# Side-chain replacements in a minibinder against a NifU domain protein

The starting design is an 87-residue helical minibinder, set against a NifU N-terminal domain-containing protein from Sulfurovum.

Target sequence: MIEVKDFKTHGYNVTNEQAGMLNEHYHNPKNRWALQEYNARGIGRNPSNYGQFDLFLLIDDQGSIENVGYEFNGCPTISFVASIYTEEMKGTSLEEALKTAQVSLEEMAAQDNCEECTQMILLAFLGAYENYQNRKNNIDEEYGLKMIENNPSFANQTCG

Starting design: GKFRKRELLQIPGFEELVDLAGILASQEEITDEDLALLVRAAKEKMGVDVEVEEVLFVLYVVVGEEELEELDRQLRRVVAEIEREEQ

Co-folded model of the target and the binder:
């Protein structure tokens, strides 16, 4: 379990103030609402447990993520994870956020990491990215859908 | 050191341990048996050499600073007990 060693390195460097910020995300998650104004929408879905994560993005004229919102059902930890991801996403370029999501999914697959909440959020983002591109090309698409079972890199993993 | 919240979320087992800790914390009391369950889950997901401080970090995310001092003492007692039994 290579990741345990990396976690220990971060754990010893995490101050009480930093841990308190994570506790705040857990109890008062940010961005937990559907945006009224958006130009990209993606859904990540786990059909095995009926979990669904609905992500809304407002991308500005320079290609930066101006605003983010989400709604979900399923995994009780998903709002904690989503609060962290969506807050870090704001103000970044859409292309940088895509690269980060792709690297994250590749690392998870390489490590047999199958954290379902994180997967749904990252898949919802990939769906939103495609939806944004389709909307720009005048394709009438309400949202981009990505399903965990449609990602072969996770096909044989046990996920809790 | 560096603190990247997103990287913590990608550590195998972290999300699942946070979920378990949240369930335990929703009870009226977190018992020694509950903490033993969390420790064993952490060893299963993160490795048998997982440190007590890593389990405390998971608990801190869920319960916050105010409750952590008592849980720290309780957890260390539980871990010592588990290690004795495994000798």
């Amino acid at each position: 379990m290579i990741e345990v060693k990396d976690f220990k390195t971060h754990g010893y460097n995490v101050t009480n103030e930093q841990a308190g910020m994570l506790n705040e995300h857990y109890h008062n998650p940010k961005n937990r609402w559907a945006l009224q104004e958006y130009n990209a929408r993606g859904i990540g879905r786990n059909p095995s447990n009926y979990g669904q994560f609905d992500l809304f993005l407002l991308i500005d004229d320079q290609g930066s993520i101006e605003n983010v919102g989400y709604e979900f059902n399923g995994c009780p930890t998903i709002s904690f994870v989503a609060s962290i991801y969506t807050e870090e996403m704001k103000g970044t370029s859409l292309e940088e956020a895509l690269k980060t999501a792709q690297v994250s999914l590749e690392e998870m697959a390489a490590q047999d990491n199958c954290e379902e909440c994180t997967q749904m959020i990252l898949l919802a983002f990939l769906g939103a990215y495609e939806n944004y591109q389709n909307r720009k090309n005048n394709i009438d698409e309400e949202y981009g859908l990505k399903m965990i079972e449609n990602n072969p890199s996770f096909a044989n993993q046990t996920c809790g | 050191g560096k603190f990247r919240k997103r990287e913590l979320l990608q550590i195998p087992g972290f999300e699942e341990l946070v979920d378990l800790a949240g369930i335990l914390a929703s009870q009226e009391e977190i018992t020694d048996e509950d903490l033993a369950l969390l420790v064993r889950a952490a060893k299963e997901k993160m490795g048998v050499d997982v440190e007590v401080e890593e389990v405390l970090f998971v608990l801190y995310v869920v319960v916050g600073e105010e409750e952590l001092e008592e849980l720290d003492r309780q957890l260390r007692r539980v871990v010592a007990e588990i290690e004795r039994e495994e000798q």

All structures and binding effects described here are computed, not measured.

The binder engages mainly through helices 1, 2 and 4. Its L9, F14, V18 and V61 gather around target F80, with L9 also reaching V81, I84 and Y85. Binder F57 lies against target F7, V14, A19 and L22. Among the polar contacts, binder R6 forms a salt bridge with target E88, and binder E15 hydrogen-bonds to the target stretch from E116 to T118.

Each candidate carries one or two replacements in the binder and is compared with the baseline, the best design up to that point.

## 1. F3→A/E15→M

With F3→A/E15→M introduced, predicted affinity holds steady. A3 gives up the phenyl ring's packing on target V14 and Q18, but touches Y12 and makes a backbone hydrogen bond to Q18. M15 loses the glutamate's hydrogen bonds, sheds its like-charge encounter with target E115, and adds F80 to its neighbours. Losses and gains may cancel, and the baseline stays.

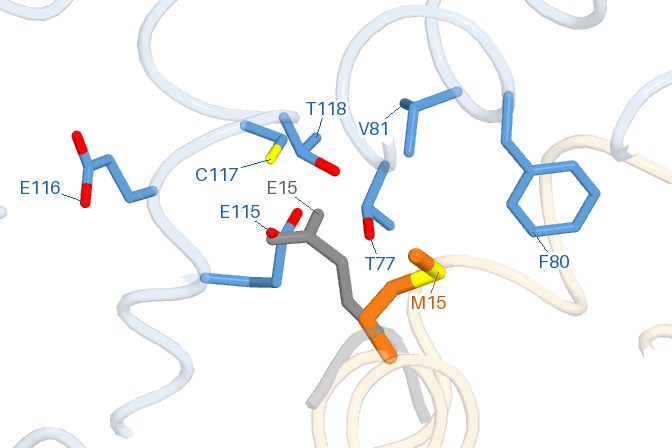
E15→M near target F80, V81, E115 and T118, with the old side chain gray, the new one orange and target residues blue. The close-ups each come from a single predicted structure, whose polar contacts are dashed; a bond that most other predictions lack is treated as absent in the text.

## 2. E7→D

The E7→D variant's predicted engagement likely remains steady. E7 has no consistent partner, while the shorter aspartate rests against target Y12. The charge is the same and the new contact appears to add little, so it is not kept.

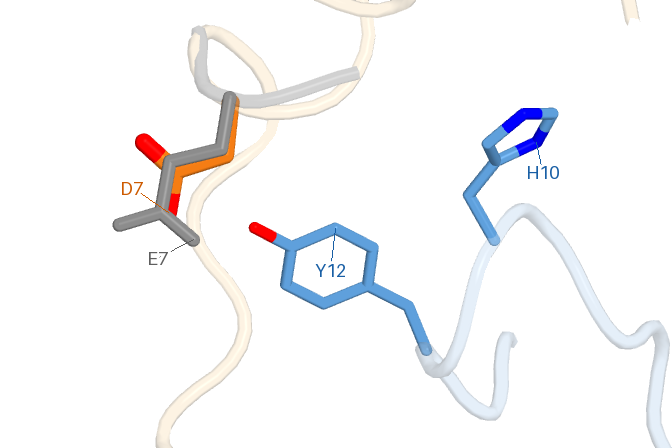
E7→D beside target H10 and Y12.

## 3. F3→S/E15→H

Swapping in F3→S/E15→H is predicted to leave a weaker binder. Small, polar S3 leaves target V14 and Q18 and only grazes E88. H15 hydrogen-bonds to target E115 and T118, but loses the glutamate's bonds to the backbone there. Either replacement could be responsible, and both are dropped.

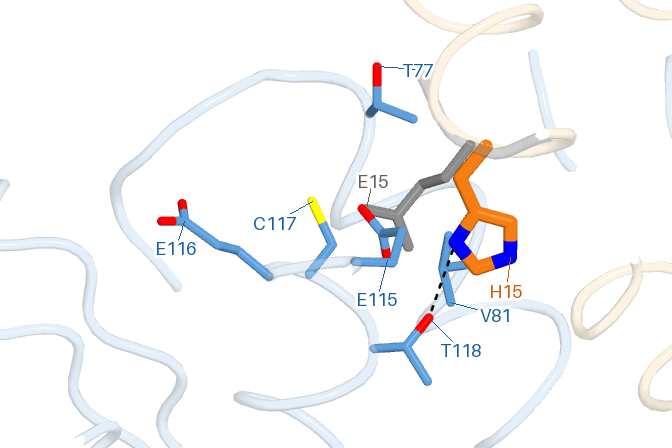
E15→H among target V81, E115, C117 and T118.

## 4. G13→K/E54→Q

Under G13→K/E54→Q, the modelled interaction is disfavoured. K13 keeps its backbone bond to target E115 and reaches C159. Where E54 only brushes target K8, Q54 meets K5 and F7 and bonds to the D6 backbone. Meanwhile binder L9 loses target F80, and binder F57 trades F7 for V4. Disturbed hydrophobic packing may outweigh the additions, and the pair is set aside.

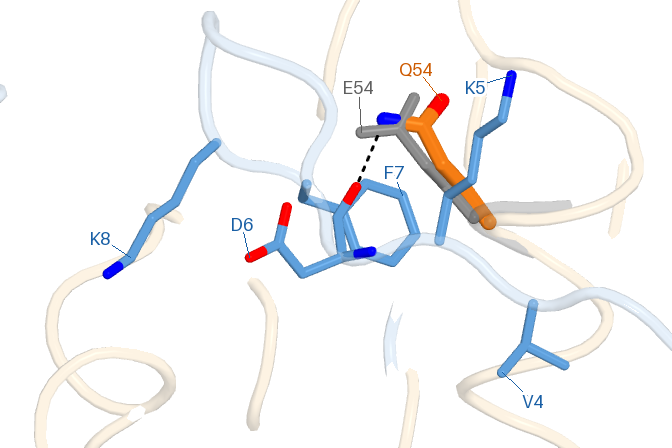
E54→Q alongside target K5, D6, F7 and K8.

## 5. E16→Q/E54→A

Predicted binding with E16→Q/E54→A holds. Residue 16 bonds to target E115 through its backbone, which glutamine does as well as glutamate. A54 exchanges a glancing contact with target K8 for packing on F7. Neither acid seems essential in this design, and the baseline stands.

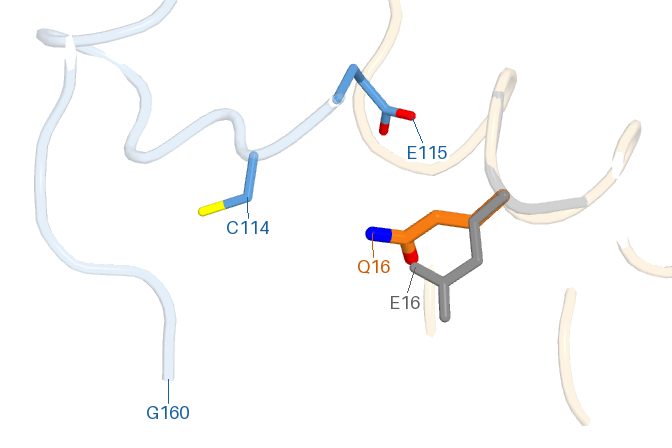
E16→Q near target C114, E115 and G160.

## 6. Y60→F

The change is Y60→F, and the predicted hold is neither tighter nor looser. Without the hydroxyl, the hydrogen bond to the target N16 backbone goes. The ring stays on target A19 and picks up F7 and G20, and the backbone bond to N23 survives. The hydroxyl looks dispensable, though the baseline keeps it.

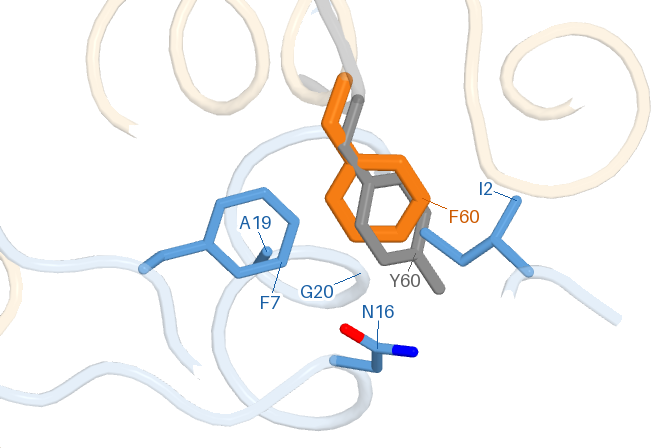
Y60→F with target F7, N16, A19 and G20.

## 7. E51→W

With E51→W introduced, computed affinity stays level. The loop glutamate has no lasting target contact, whereas tryptophan leans on target K8. An indole can sit well against a lysine's aliphatic stem, but this probably buries too little to matter. It is not adopted.

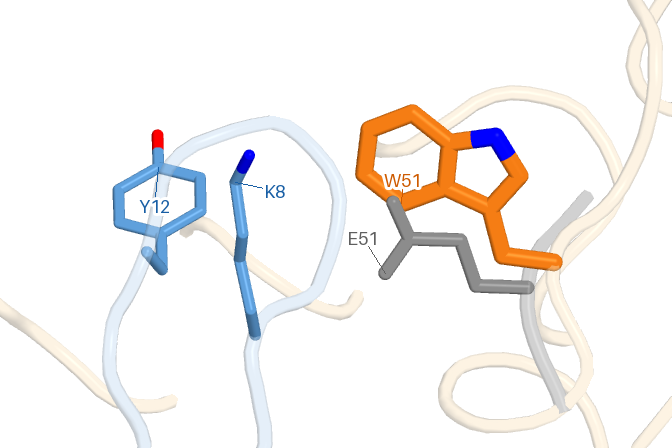
E51→W near target K8 and Y12.

## 8. F3→L/E51→L

Modelled engagement by the F3→L/E51→L variant likely remains unchanged. Like alanine earlier, L3 exchanges packing on target V14 and Q18 for contact with Y12 and a backbone bond to Q18. L51 finds target K8, as tryptophan does. Position 3 appears not to need a ring, and the starting design remains the baseline.

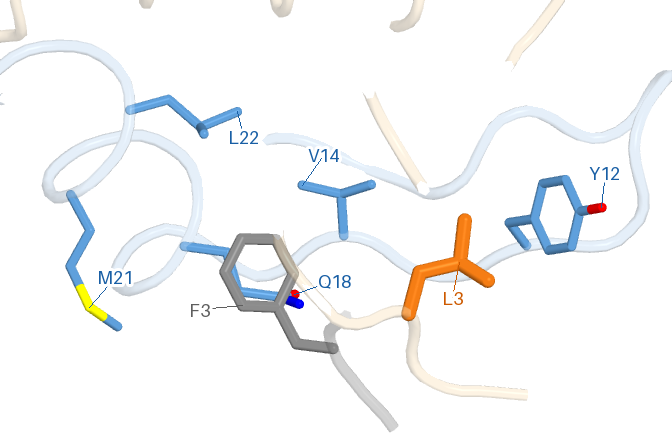
F3→L near target Y12, V14 and Q18.

## 9. F57→H/G64→N

Swapping in F57→H/G64→N is expected to leave a far weaker binder. No reliable bound arrangement emerges, so there are no new contacts to read. F57 normally lies among nonpolar target F7, V14, A19 and L22, where a polar imidazole would be costly to bury. G64 only skims target N23, but its loop may need glycine's flexibility. The two effects cannot be separated, and neither replacement is kept.

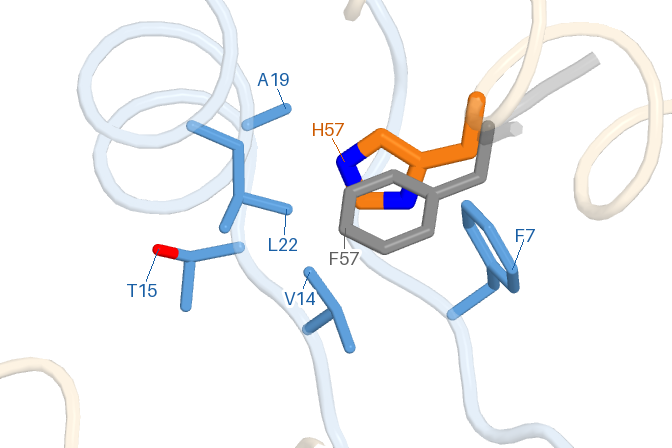
F57→H with target F7, V14, A19 and L22.

## 10. D19→E/F57→L

Under D19→E/F57→L, the predicted interaction is favoured. E19 loses the aspartate's hydrogen bond to target T77 and makes only light contact with C75 and T77. L57 keeps target F7, V14 and A19 while exchanging L22 for V4, and binder D72 now reaches target I2. Leucine may let the target's N-terminal segment settle more closely, although neither replacement is tested alone. Both enter the new baseline.

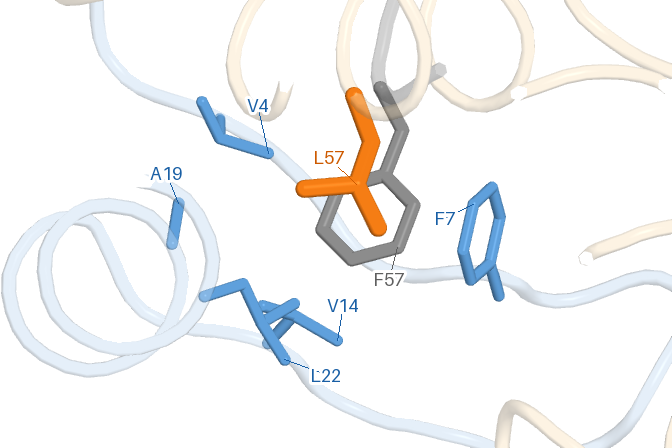
F57→L among target V4, F7, V14, A19 and L22.

## 11. E16→N/E53→M

Computed binding with E16→N/E53→M stays about the same. N16 keeps the backbone bond to target E115, removes a like-charge pairing with it, and bonds to the C159 backbone. M53 moves from the glutamate's partner, target K5, to nonpolar V4 and F7. The contacts do not explain why this sensible chemistry brings no gain, and the baseline is unchanged.

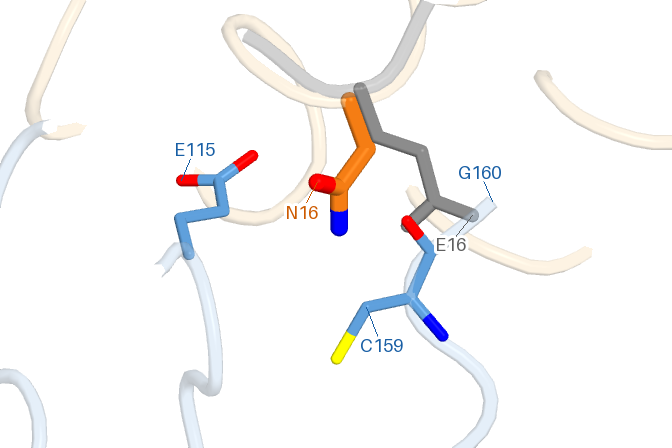
E16→N beside target E115, C159 and G160.

## 12. L9→F

The change is L9→F, and the predicted hold is tighter. In this baseline, leucine touches target V81, I84 and Y85. Phenylalanine keeps these, extends to F80 and T118, and adds a backbone bond to N113. Nearby, binder L8 shifts from target V14 to L22, and binder F14 loses F80. The larger ring probably fills this hydrophobic site more completely. As the sole replacement it earns the credit, and it is carried forward.

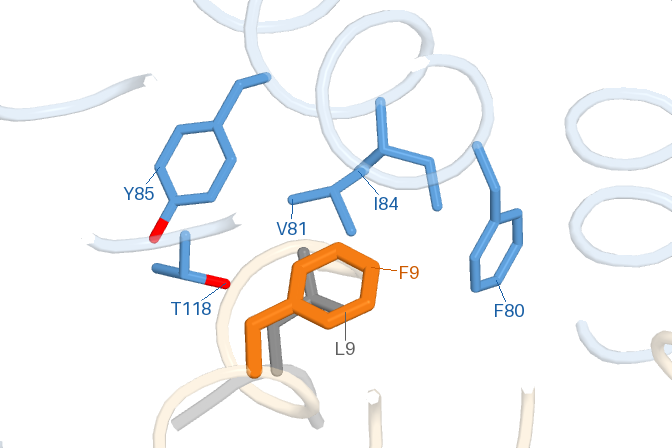
L9→F against target F80, V81, I84, Y85 and T118.

## 13. Q10→R/E54→D

With Q10→R/E54→D introduced, predicted affinity holds steady. R10 forms a salt bridge with target E107, but gives up the glutamine's hydrogen bond to Y85 and its contact with S104. E54 by now bonds to target T9 and H10, and the shorter D54 retains only T9. The new ion pair may simply offset these losses, and the baseline stays.

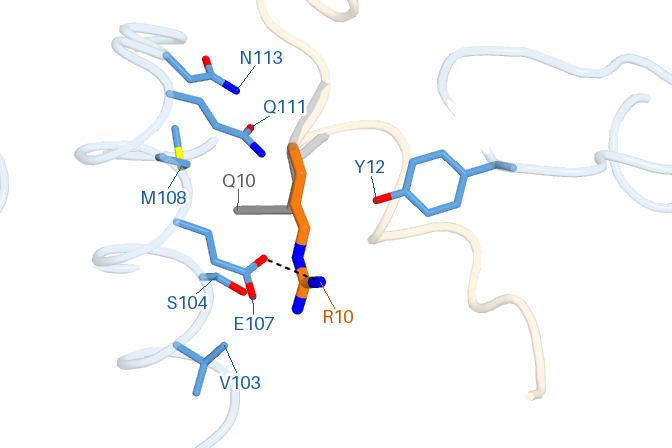
Q10→R near target S104, E107 and N113.

## 14. F9→L/I11→M

The F9→L/I11→M variant's predicted engagement likely fades. Leucine still touches target F80, V81, I84 and Y85, but loses T118 and the backbone bond to N113. M11 keeps the isoleucine's contacts with target T9 and H10 and lets go of Y12. The decline fits the earlier preference for phenylalanine at 9, though M11 may contribute. The baseline keeps F9 and I11.

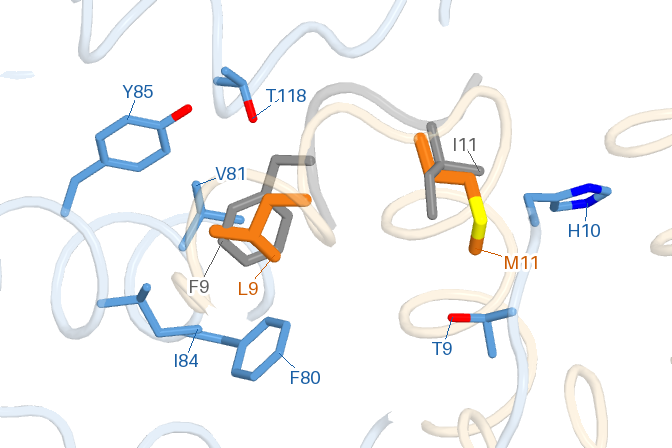
F9→L/I11→M with target T9, H10, F80, Y85 and T118.

## 15. G1→S/E15→T

Swapping in G1→S/E15→T is predicted to give a stronger binder. Neither glycine nor serine at position 1 has a steady partner. T15 merely rests on target E115, losing both the charge repulsion and the hydrogen bonds to E116, C117 and T118. Binder F9 also loses target T118, while binder E19 settles on T77.

Relief of repulsion may help, but methionine and histidine also remove the charge, and their candidates show no gain. Threonine's compactness could matter, as could the accompanying replacements in each case. Both S1 and T15 join the baseline.

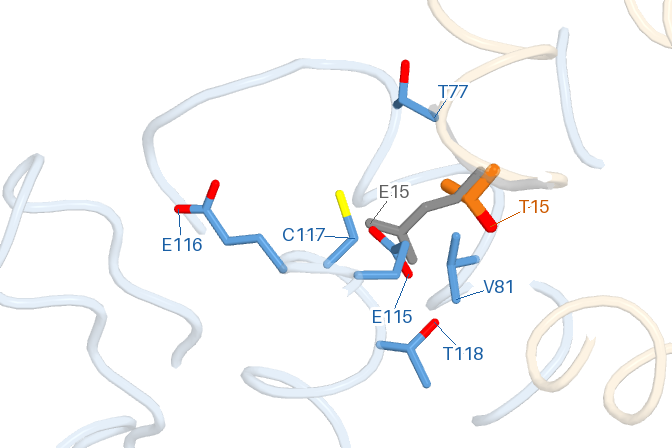
E15→T near target V81, E115, C117 and T118.

## 16. F9→M/V61→M

Under F9→M/V61→M, the modelled interaction is strongly disfavoured. M9 touches the same target residues as F9, namely F80, V81, I84 and Y85. M61 keeps target L22, F80 and the backbone bond to N23, but trades Y26 for A19. These modest shifts hardly account for so large a fall. Flexible methionines may fit around F80 less snugly than a rigid ring and a branched valine. Neither is kept.

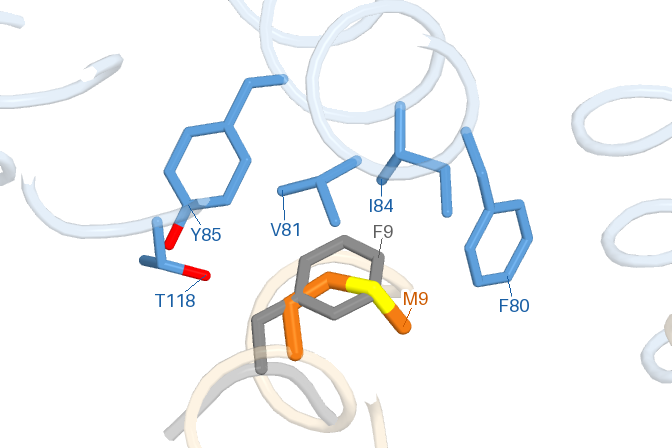
F9→M against target F80, V81, I84 and Y85.

## What the predictions favour against this target

The best design is candidate 15, which carries G1→S/L9→F/E15→T/D19→E/F57→L. It is predicted to bind far better than the starting design, with a confidently modelled interface.

Final design: SKFRKRELFQIPGFTELVELAGILASQEEITDEDLALLVRAAKEKMGVDVEVEEVLLVLYVVVGEEELEELDRQLRRVVAEIEREEQ

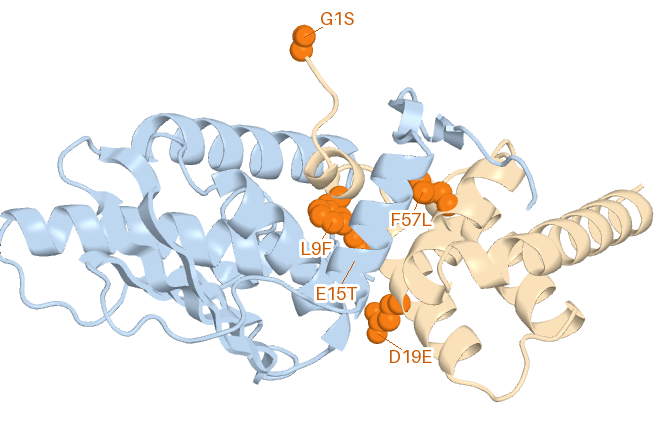
The whole final complex, with the target pale blue, the binder pale orange and side chains that differ from the start as orange spheres.

The predictions favour close hydrophobic packing in two places. On target F80, V81, I84 and Y85, phenylalanine at binder position 9 is the best-supported choice, with binder V18 and V61 alongside on target Y26 and F80. On target F7, V14 and A19, they favour a nonpolar residue at binder 57, leucine in the best design, next to an aromatic ring at 60.

Around these sites, the final model retains the salt bridge from binder R6 to target E88 and the hydrogen bond from binder Q10 to target Y85. Small, neutral threonine appears to suit binder 15, beside acidic target E115. Binder positions 7, 16 and 51 tolerate the replacements tried, and their extra contacts bring no predicted gain.

The predictions argue against retreating to leucine at binder 9. They also disfavour methionines at 9 and 61, and histidine at 57 with asparagine at 64, both very costly, and to a lesser degree S3 with H15 and K13 with Q54. Those warnings apply to the pairs, since their members are never tested singly.